Nanobody variants against a Devosia para-nitrobenzyl esterase

The nanobody covered a patch of strands and adjoining loops on para-nitrobenzyl esterase from an unclassified Devosia. This surface mixed small polar residues with an aromatic ring and both acidic and basic side chains. All structures and binding effects described here were predicted by computer, and none was measured in the laboratory.

Target sequence, possibly a single domain of the enzyme: MAFILVKRRHAAIIAACLMGLGLSQAHGDGKAADAALSLPPEIVGVTWEWLGLQTPKDQIEVADPASYSVTFAEDGSMALQVDCNRGFGRYTVSADSRISIKPIGATRMMCPEGSLDQQFAINLERVGSFFLLDGELLLEQPFDSGTMRFRAAD

Starting nanobody: QVQLVESGGGSAQPGGSLRLSCAVSGSIDRILSMGWFRQAPGKQRELVARIEVFSGRTNYADSVKGRFTISRDNGWNTVYLQSNSLKPEDSAVYYCNVDAFNAAPGLVFEYWGQGTQVTVSS

Folding the sequences together gives this model.
Amino acid sequence: MAFILVKRRHAAIIAACLMGLGLSQAHGDGKAADAALSLPPEIVGVTWEWLGLQTPKDQIEVADPASYSVTFAEDGSMALQVDCNRGFGRYTVSADSRISIKPIGATRMMCPEGSLDQQFAINLERVGSFFLLDGELLLEQPFDSGTMRFRAAD
Amino acid sequence: QVQLVESGGGSAQPGGSLRLSCAVSGSIDRILSMGWFRQAPGKQRELVARIEVFSGRTNYADSVKGRFTISRDNGWNTVYLQSNSLKPEDSAVYYCNVDAFNAAPGLVFEYWGQGTQVTVSS
């Protein structure tokens, strides 16, 4: 009775040269592109200034949008302006325009009375999806609980 | 340990030019912004110019718009200030400033150079 040793096989990629077509073949058997997704180029590298928060009951309009911003980098890092403080965080993108945002560190200055610094940081961490509408970036919180609206900085 | 070293200061005539440089070295995980501040005797330190690393966006004090230009090398190891059409009012100590994130301990820090003197004859 012979035991057959199971050999591991590596997928061979047969490259076909196609003229006039840039072939971006999938290089693996396709589980879970979810972890590798990127933000659209229109969003990355842009300073997004916070215009406000819309919830089912209320809205906040930001009087000074330039004081509250996010800039996404291609590598999954992000820079924040949080009123008088400067912050850093990370994000990941998944299928169906989902985003997870994790603020990580900031300067620790006391901002002026009436600052929205805490509201900005808390609500930004709660977003779950993104889309562009009429030149605005919308970051939506789960279960229609809130939408953060952003404009591109000049 | 992080070091910011300014150079390129000195004396100029009104209408002249100077180019300031700031070399950034040491253990920094992510630079968020680079910039220049200045302080004249008896005055508060004021922003002159800043560049945001992630967006490339620049900001200038109104008093220097159109005359001063901030730039950097491709690696973000050096930030420059090209200072044209100099006026006696531009005389100050110029400080390089960097805001950066370091994962240990997971905070953003402000770093400052020692300053370089710019003197414009009256």

Residues are numbered sequentially along each chain, without an antibody numbering scheme. Every change was made in the binder, and each variant was built on and compared with the baseline, the best design up to that point.

1. R57→E in CDR2 together with F101→W in CDR3 sharply decreased predicted affinity. Binder R57 had rested against target A153, and binder F101 against target F88 and I104. The variant could not be placed reliably on the target. Either the reversed charge or the larger ring might have been responsible, and neither was kept.

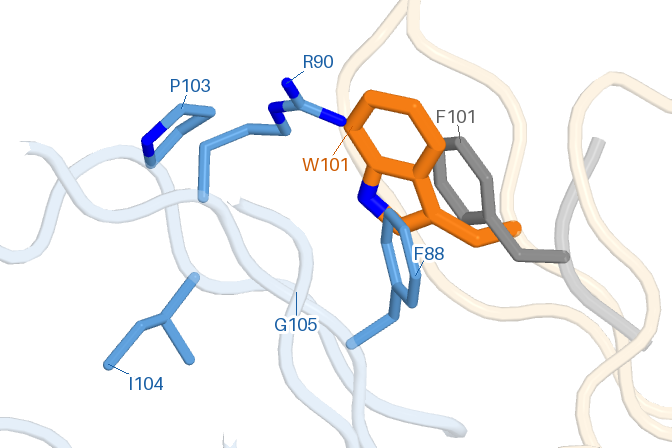
F101→W near target F88, I104 and G105, with the old side chain in gray, the new one in orange and target residues in blue. Here and below, any dashes link polar atoms that lie close in one sampled model; the text goes by what most predictions agree on, which may be fewer bonds.

2. With L107→E in CDR3, the modelled interface deteriorated badly. The leucine had only grazed target A106 and R108. Glutamate might in principle have paired with that arginine, but no dependable binding pose emerged. So light a contact does not explain so large a loss. Leucine stayed.

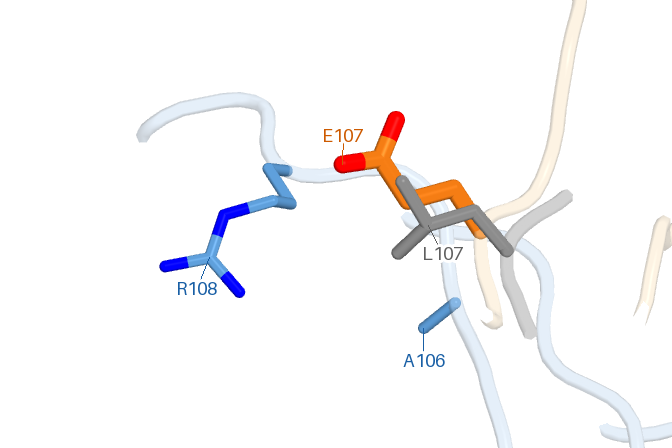
L107→E beside target A106 and R108, overlaid on the baseline pose.

3. L32→K in CDR1 caused a steep decrease in predicted affinity. The leucine had lain against target R86 and F88, whereas the lysine variant had no trustworthy pose. A positive charge next to R86, in place of a nonpolar contact, was plausibly unfavorable. The baseline stood.

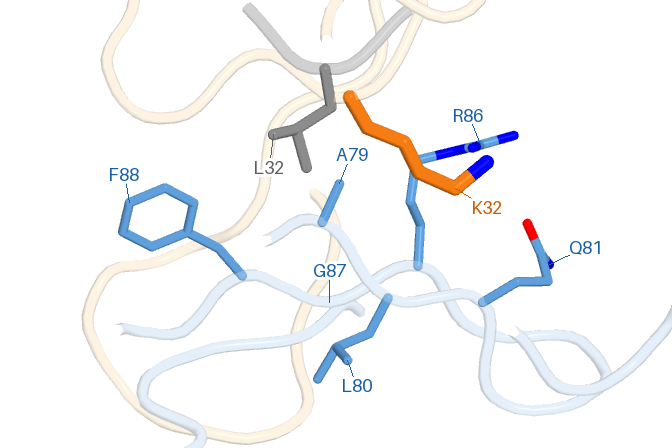
L32→K near target A79, R86 and F88, overlaid on the baseline pose.

4. Combining R30→Y in CDR1 with L107→F made the modelled interface deteriorate severely, and both were dropped. Binder R30 had formed a salt bridge with target D75, hydrogen-bonded to target S77 and leaned on target F88, although it sat near the like charge of target R90. Tyrosine would remove that repulsion but also the salt bridge. With the pose uncertain, its effect could not be separated from that of a ring at the lightly engaged position 107.

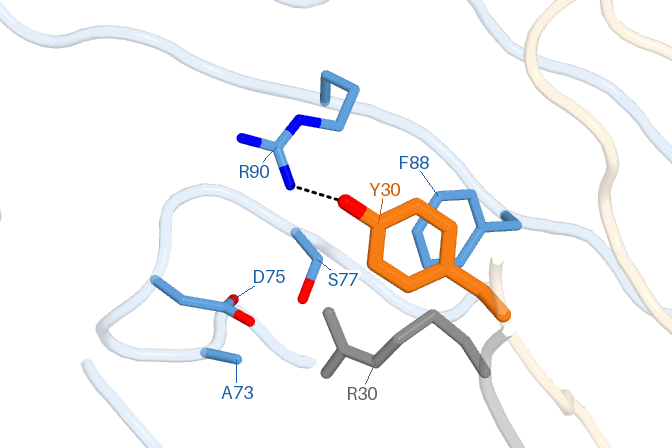
R30→Y among target D75, S77, F88 and R90.

5. Predicted affinity decreased greatly when S55→T in CDR2 was paired with F101→Y. Binder S55 had hydrogen-bonded to target T47, and binder F101 had met the nonpolar side chains of target F88 and I104. The changes added only a methyl and a hydroxyl group, yet no reliable pose remained. One or both sites may have had little tolerance for extra atoms. Neither change was retained.

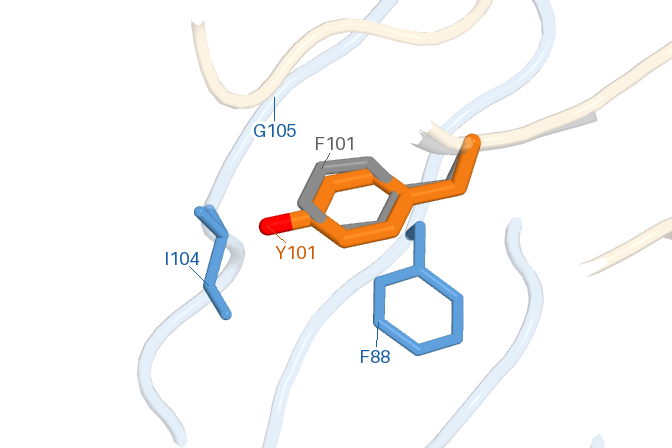
F101→Y next to target F88, I104 and G105.

6. L32→I brought a large decrease in predicted affinity and was set aside. Leucine's contacts with target R86 and F88 gave way to an uncertain pose. Isoleucine is equally large and similarly nonpolar but branches closer to the backbone, so shape probably mattered in this setting.

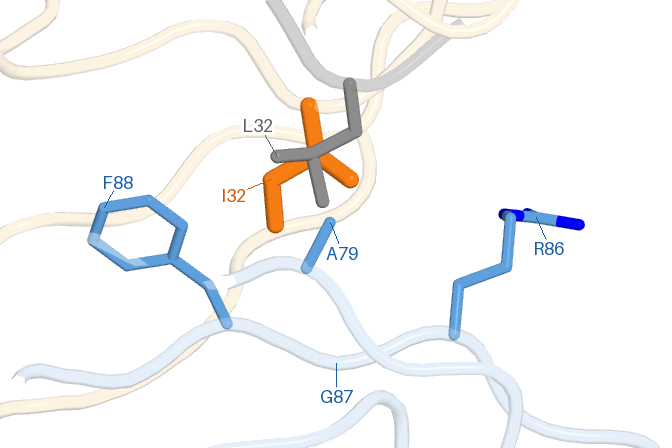
L32→I near target A79, R86, G87 and F88.

7. After F54→L in CDR2, the modelled interface deteriorated, though less severely than in the preceding variants. The phenylalanine had spread over target T71, A73, S77, M78, A79 and F88. The leucine variant had no dependable pose, which suggested that a smaller aliphatic group could not replace a flat ring on this stretch of strands. Phenylalanine stayed.

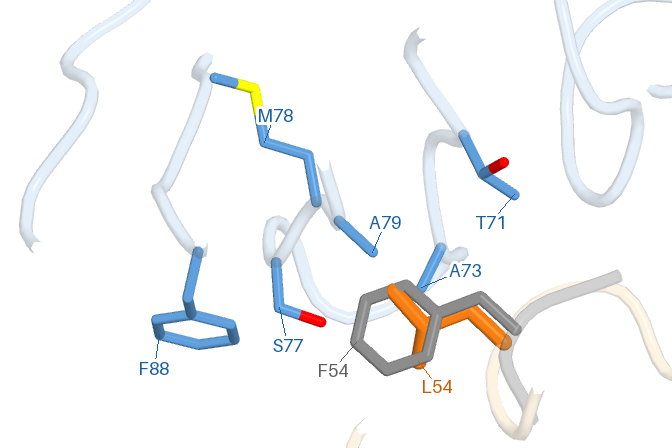
F54→L over target T71, A73, S77, M78, A79 and F88.

8. F54→H with R57→N decreased predicted affinity markedly, and the pair was discarded. Histidine offered a smaller, more polar ring to the patch around target A79, while asparagine shortened the binder side chain that had reached target A153. The variant's placement was uncertain. The result was consistent with a need for phenylalanine at 54, but did not isolate either change.

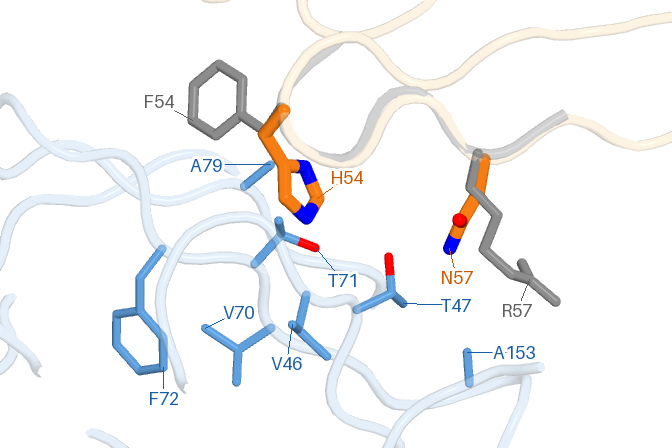
F54→H and R57→N near target T47, T71, A79 and A153, overlaid on the baseline pose.

9. A104→R in CDR3 increased predicted affinity substantially and became the baseline. Neither the alanine nor the arginine made a lasting contact with the target. Elsewhere, binder R30 was no longer close to the like charge of target R90. An indirect effect on loop shape or docking was possible, but the contacts do not account for the size of the gain.

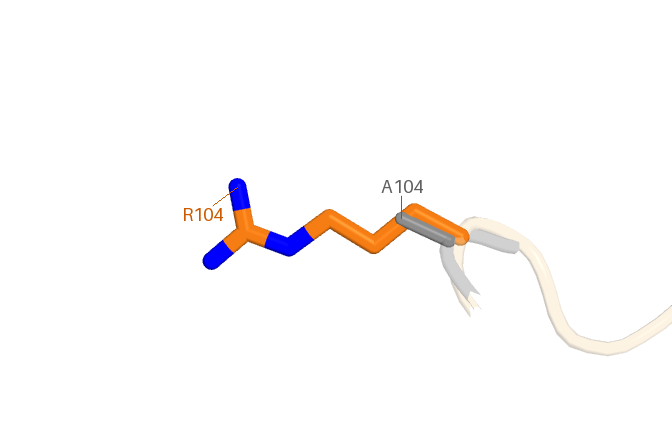
A104→R, with no target residue near enough to be drawn.

10. L32→A together with G106→L in CDR3 made the modelled interface deteriorate sharply. In the new baseline, binder L32 lay against target F88, and binder G106 just brushed target I104 and G105. The variant yielded no reliable pose. Alanine may have left a gap, or leucine may have crowded a loop that needed glycine's flexibility. Both were dropped.

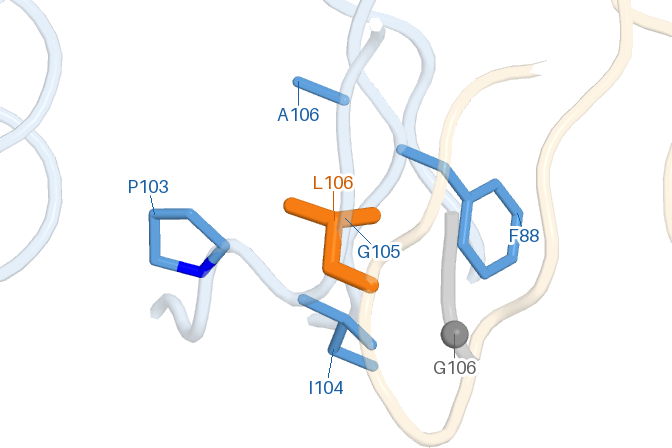
G106→L beside target I104, G105 and A106, overlaid on the baseline pose.

11. With L32→I and S33→G in CDR1, predicted affinity increased, and both were carried forward. Binder residue 32 moved its contact from target F88 to A79, and glycine gave up the serine's hydrogen bond to target R86. Binder E52 traded its salt bridge with R86 for a hydrogen bond to target T47, while binder E110 came to lie against R86 and form a salt bridge with it. Glycine may have made room for the branched isoleucine, which had fared poorly in variant 6. However, A104→R was also present now, so the gain could not be assigned to S33→G alone.

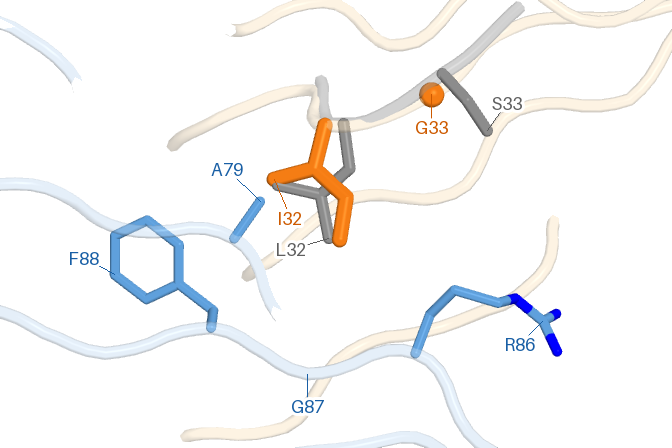
L32→I and S33→G near target A79, R86, G87 and F88.

12. S55→L plus L107→A produced a large decrease in predicted affinity and was not kept. Leucine at 55 could not hydrogen-bond to target T47 and only skimmed target G45 and T71. Binder L107 had by now settled against target R108, whereas alanine merely brushed target G105. The binder shifted: its E52 lost target T47, its R57 left target A153, and its I32 moved from target A79 to F88. Binder R50 came against target R86, and binder R30 again approached target R90. Either change could have set off this rearrangement.

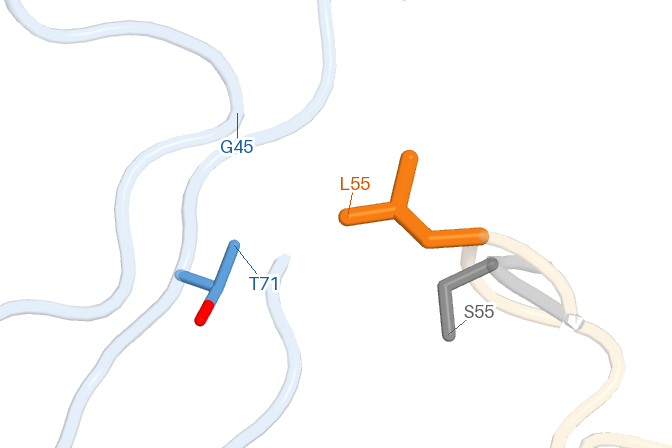
S55→L near target G45 and T71, with the baseline binder overlaid on the new pose.

13. The modelled interface deteriorated greatly with I32→T. Isoleucine had rested on target A79, and the threonine variant had no trustworthy pose. Threonine keeps the branching but is smaller and polar, so this site probably needed nonpolar bulk as well as a suitable shape. Isoleucine remained.

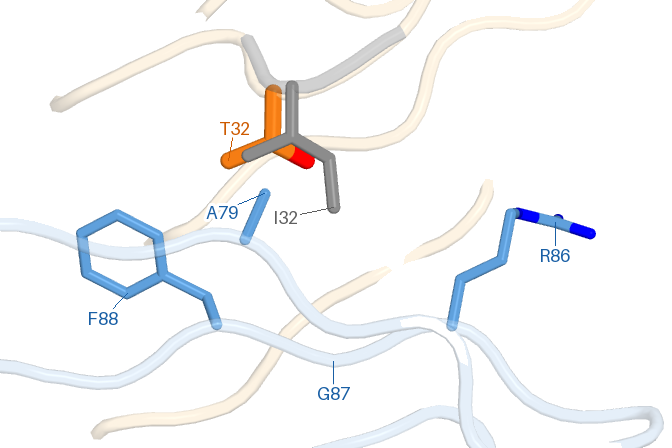
I32→T near target A79, R86, G87 and F88.

14. R50→Y in CDR2 decreased predicted affinity steeply. Binder R50 had sat near the like charge of target R86, and the tyrosine instead lay against target R108 in a shifted pose. Binder V108 gained contact with target G105, but binder R30 lost target D75 and F88, and binder I32 lost target A79. Those CDR1 losses apparently outweighed any relief from repulsion, and arginine stayed.

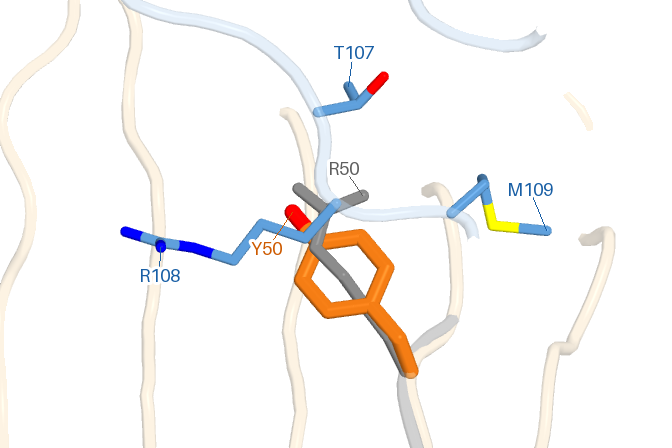
R50→Y beside target T107, R108 and M109, with the baseline binder overlaid on the new pose.

15. Making D99→F and V108→I together in CDR3 caused the modelled interface to deteriorate heavily. Binder D99 had formed a salt bridge with target R86, and binder V108 had nestled against target R86, G87, A106 and T107. No dependable pose remained. Loss of the charge pair was a likely cause, although crowding by isoleucine could not be excluded. The baseline was unchanged.

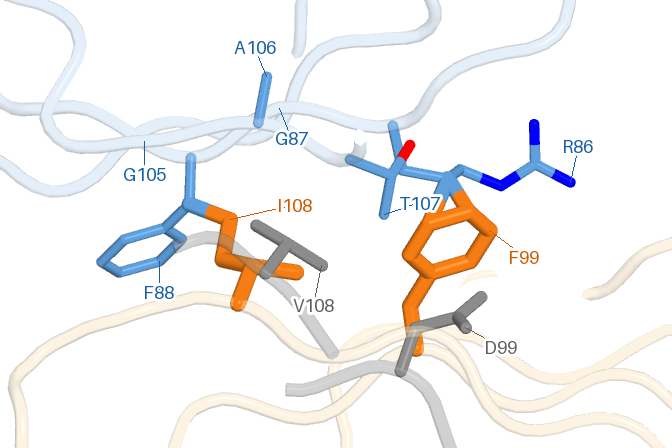
D99→F and V108→I near target R86, G87, A106 and T107.

16. S55→A led to a large decrease in predicted affinity and was rejected. Removing the hydroxyl eliminated the means of hydrogen bonding to target T47 and left the pose uncertain. This single change pointed to the importance of that bond. The threonine in variant 5 had kept a hydroxyl, so its extra methyl or the accompanying F101→Y presumably explained that loss.

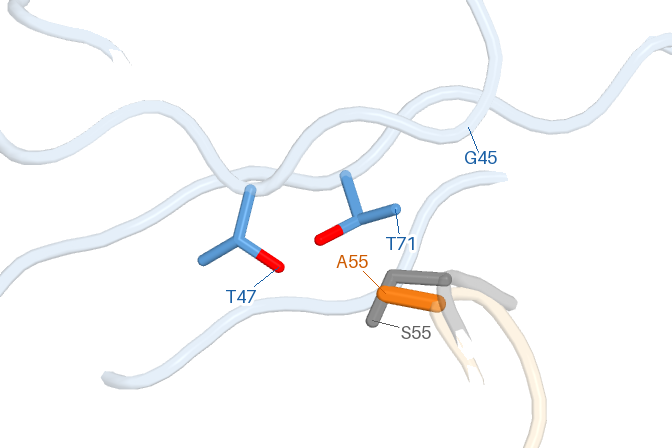
S55→A near target G45, T47 and T71.

The best design was variant 11, carrying L32→I, S33→G and A104→R. Its predicted affinity was far higher than that of the starting nanobody, and its interface was modelled with confidence.

Final nanobody: QVQLVESGGGSAQPGGSLRLSCAVSGSIDRIIGMGWFRQAPGKQRELVARIEVFSGRTNYADSVKGRFTISRDNGWNTVYLQSNSLKPEDSAVYYCNVDAFNARPGLVFEYWGQGTQVTVSS

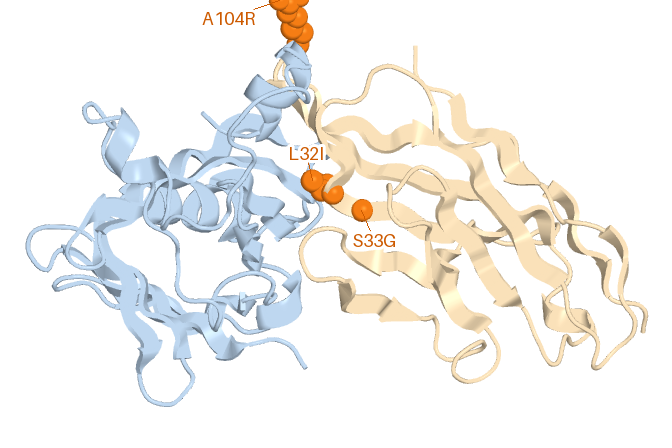
The final complex, with the target in pale blue, the binder in pale orange and side chains that differ from the start as orange spheres.

The predictions favored a flat, nonpolar ring at binder position 54 over the target strands around T71 and A79, and a small hydroxyl side chain at 55 facing target T47, which binder E52 also engaged. At 32 they favored nonpolar bulk, with isoleucine succeeding only alongside G33 and R104. Arginine at 104 helped without any steady target contact.

The best model also paired binder D99 and E110 with target R86, and binder R30 with target D75. Binder F101 covered target F88 and I104, binder V108 fitted against target G87 and A106, and binder L107 lay on target R108. Apart from L107, these positions were changed only in pairs or not at all, so their individual requirements were less certain.

The predictions argued against charged or polar residues at binder position 32, a smaller side chain at 54, loss of the hydroxyl at 55 and glutamate at 107. They also favored keeping binder R50 over tyrosine despite its nearness to target R86, since removing that apparent repulsion came at the cost of contacts in CDR1.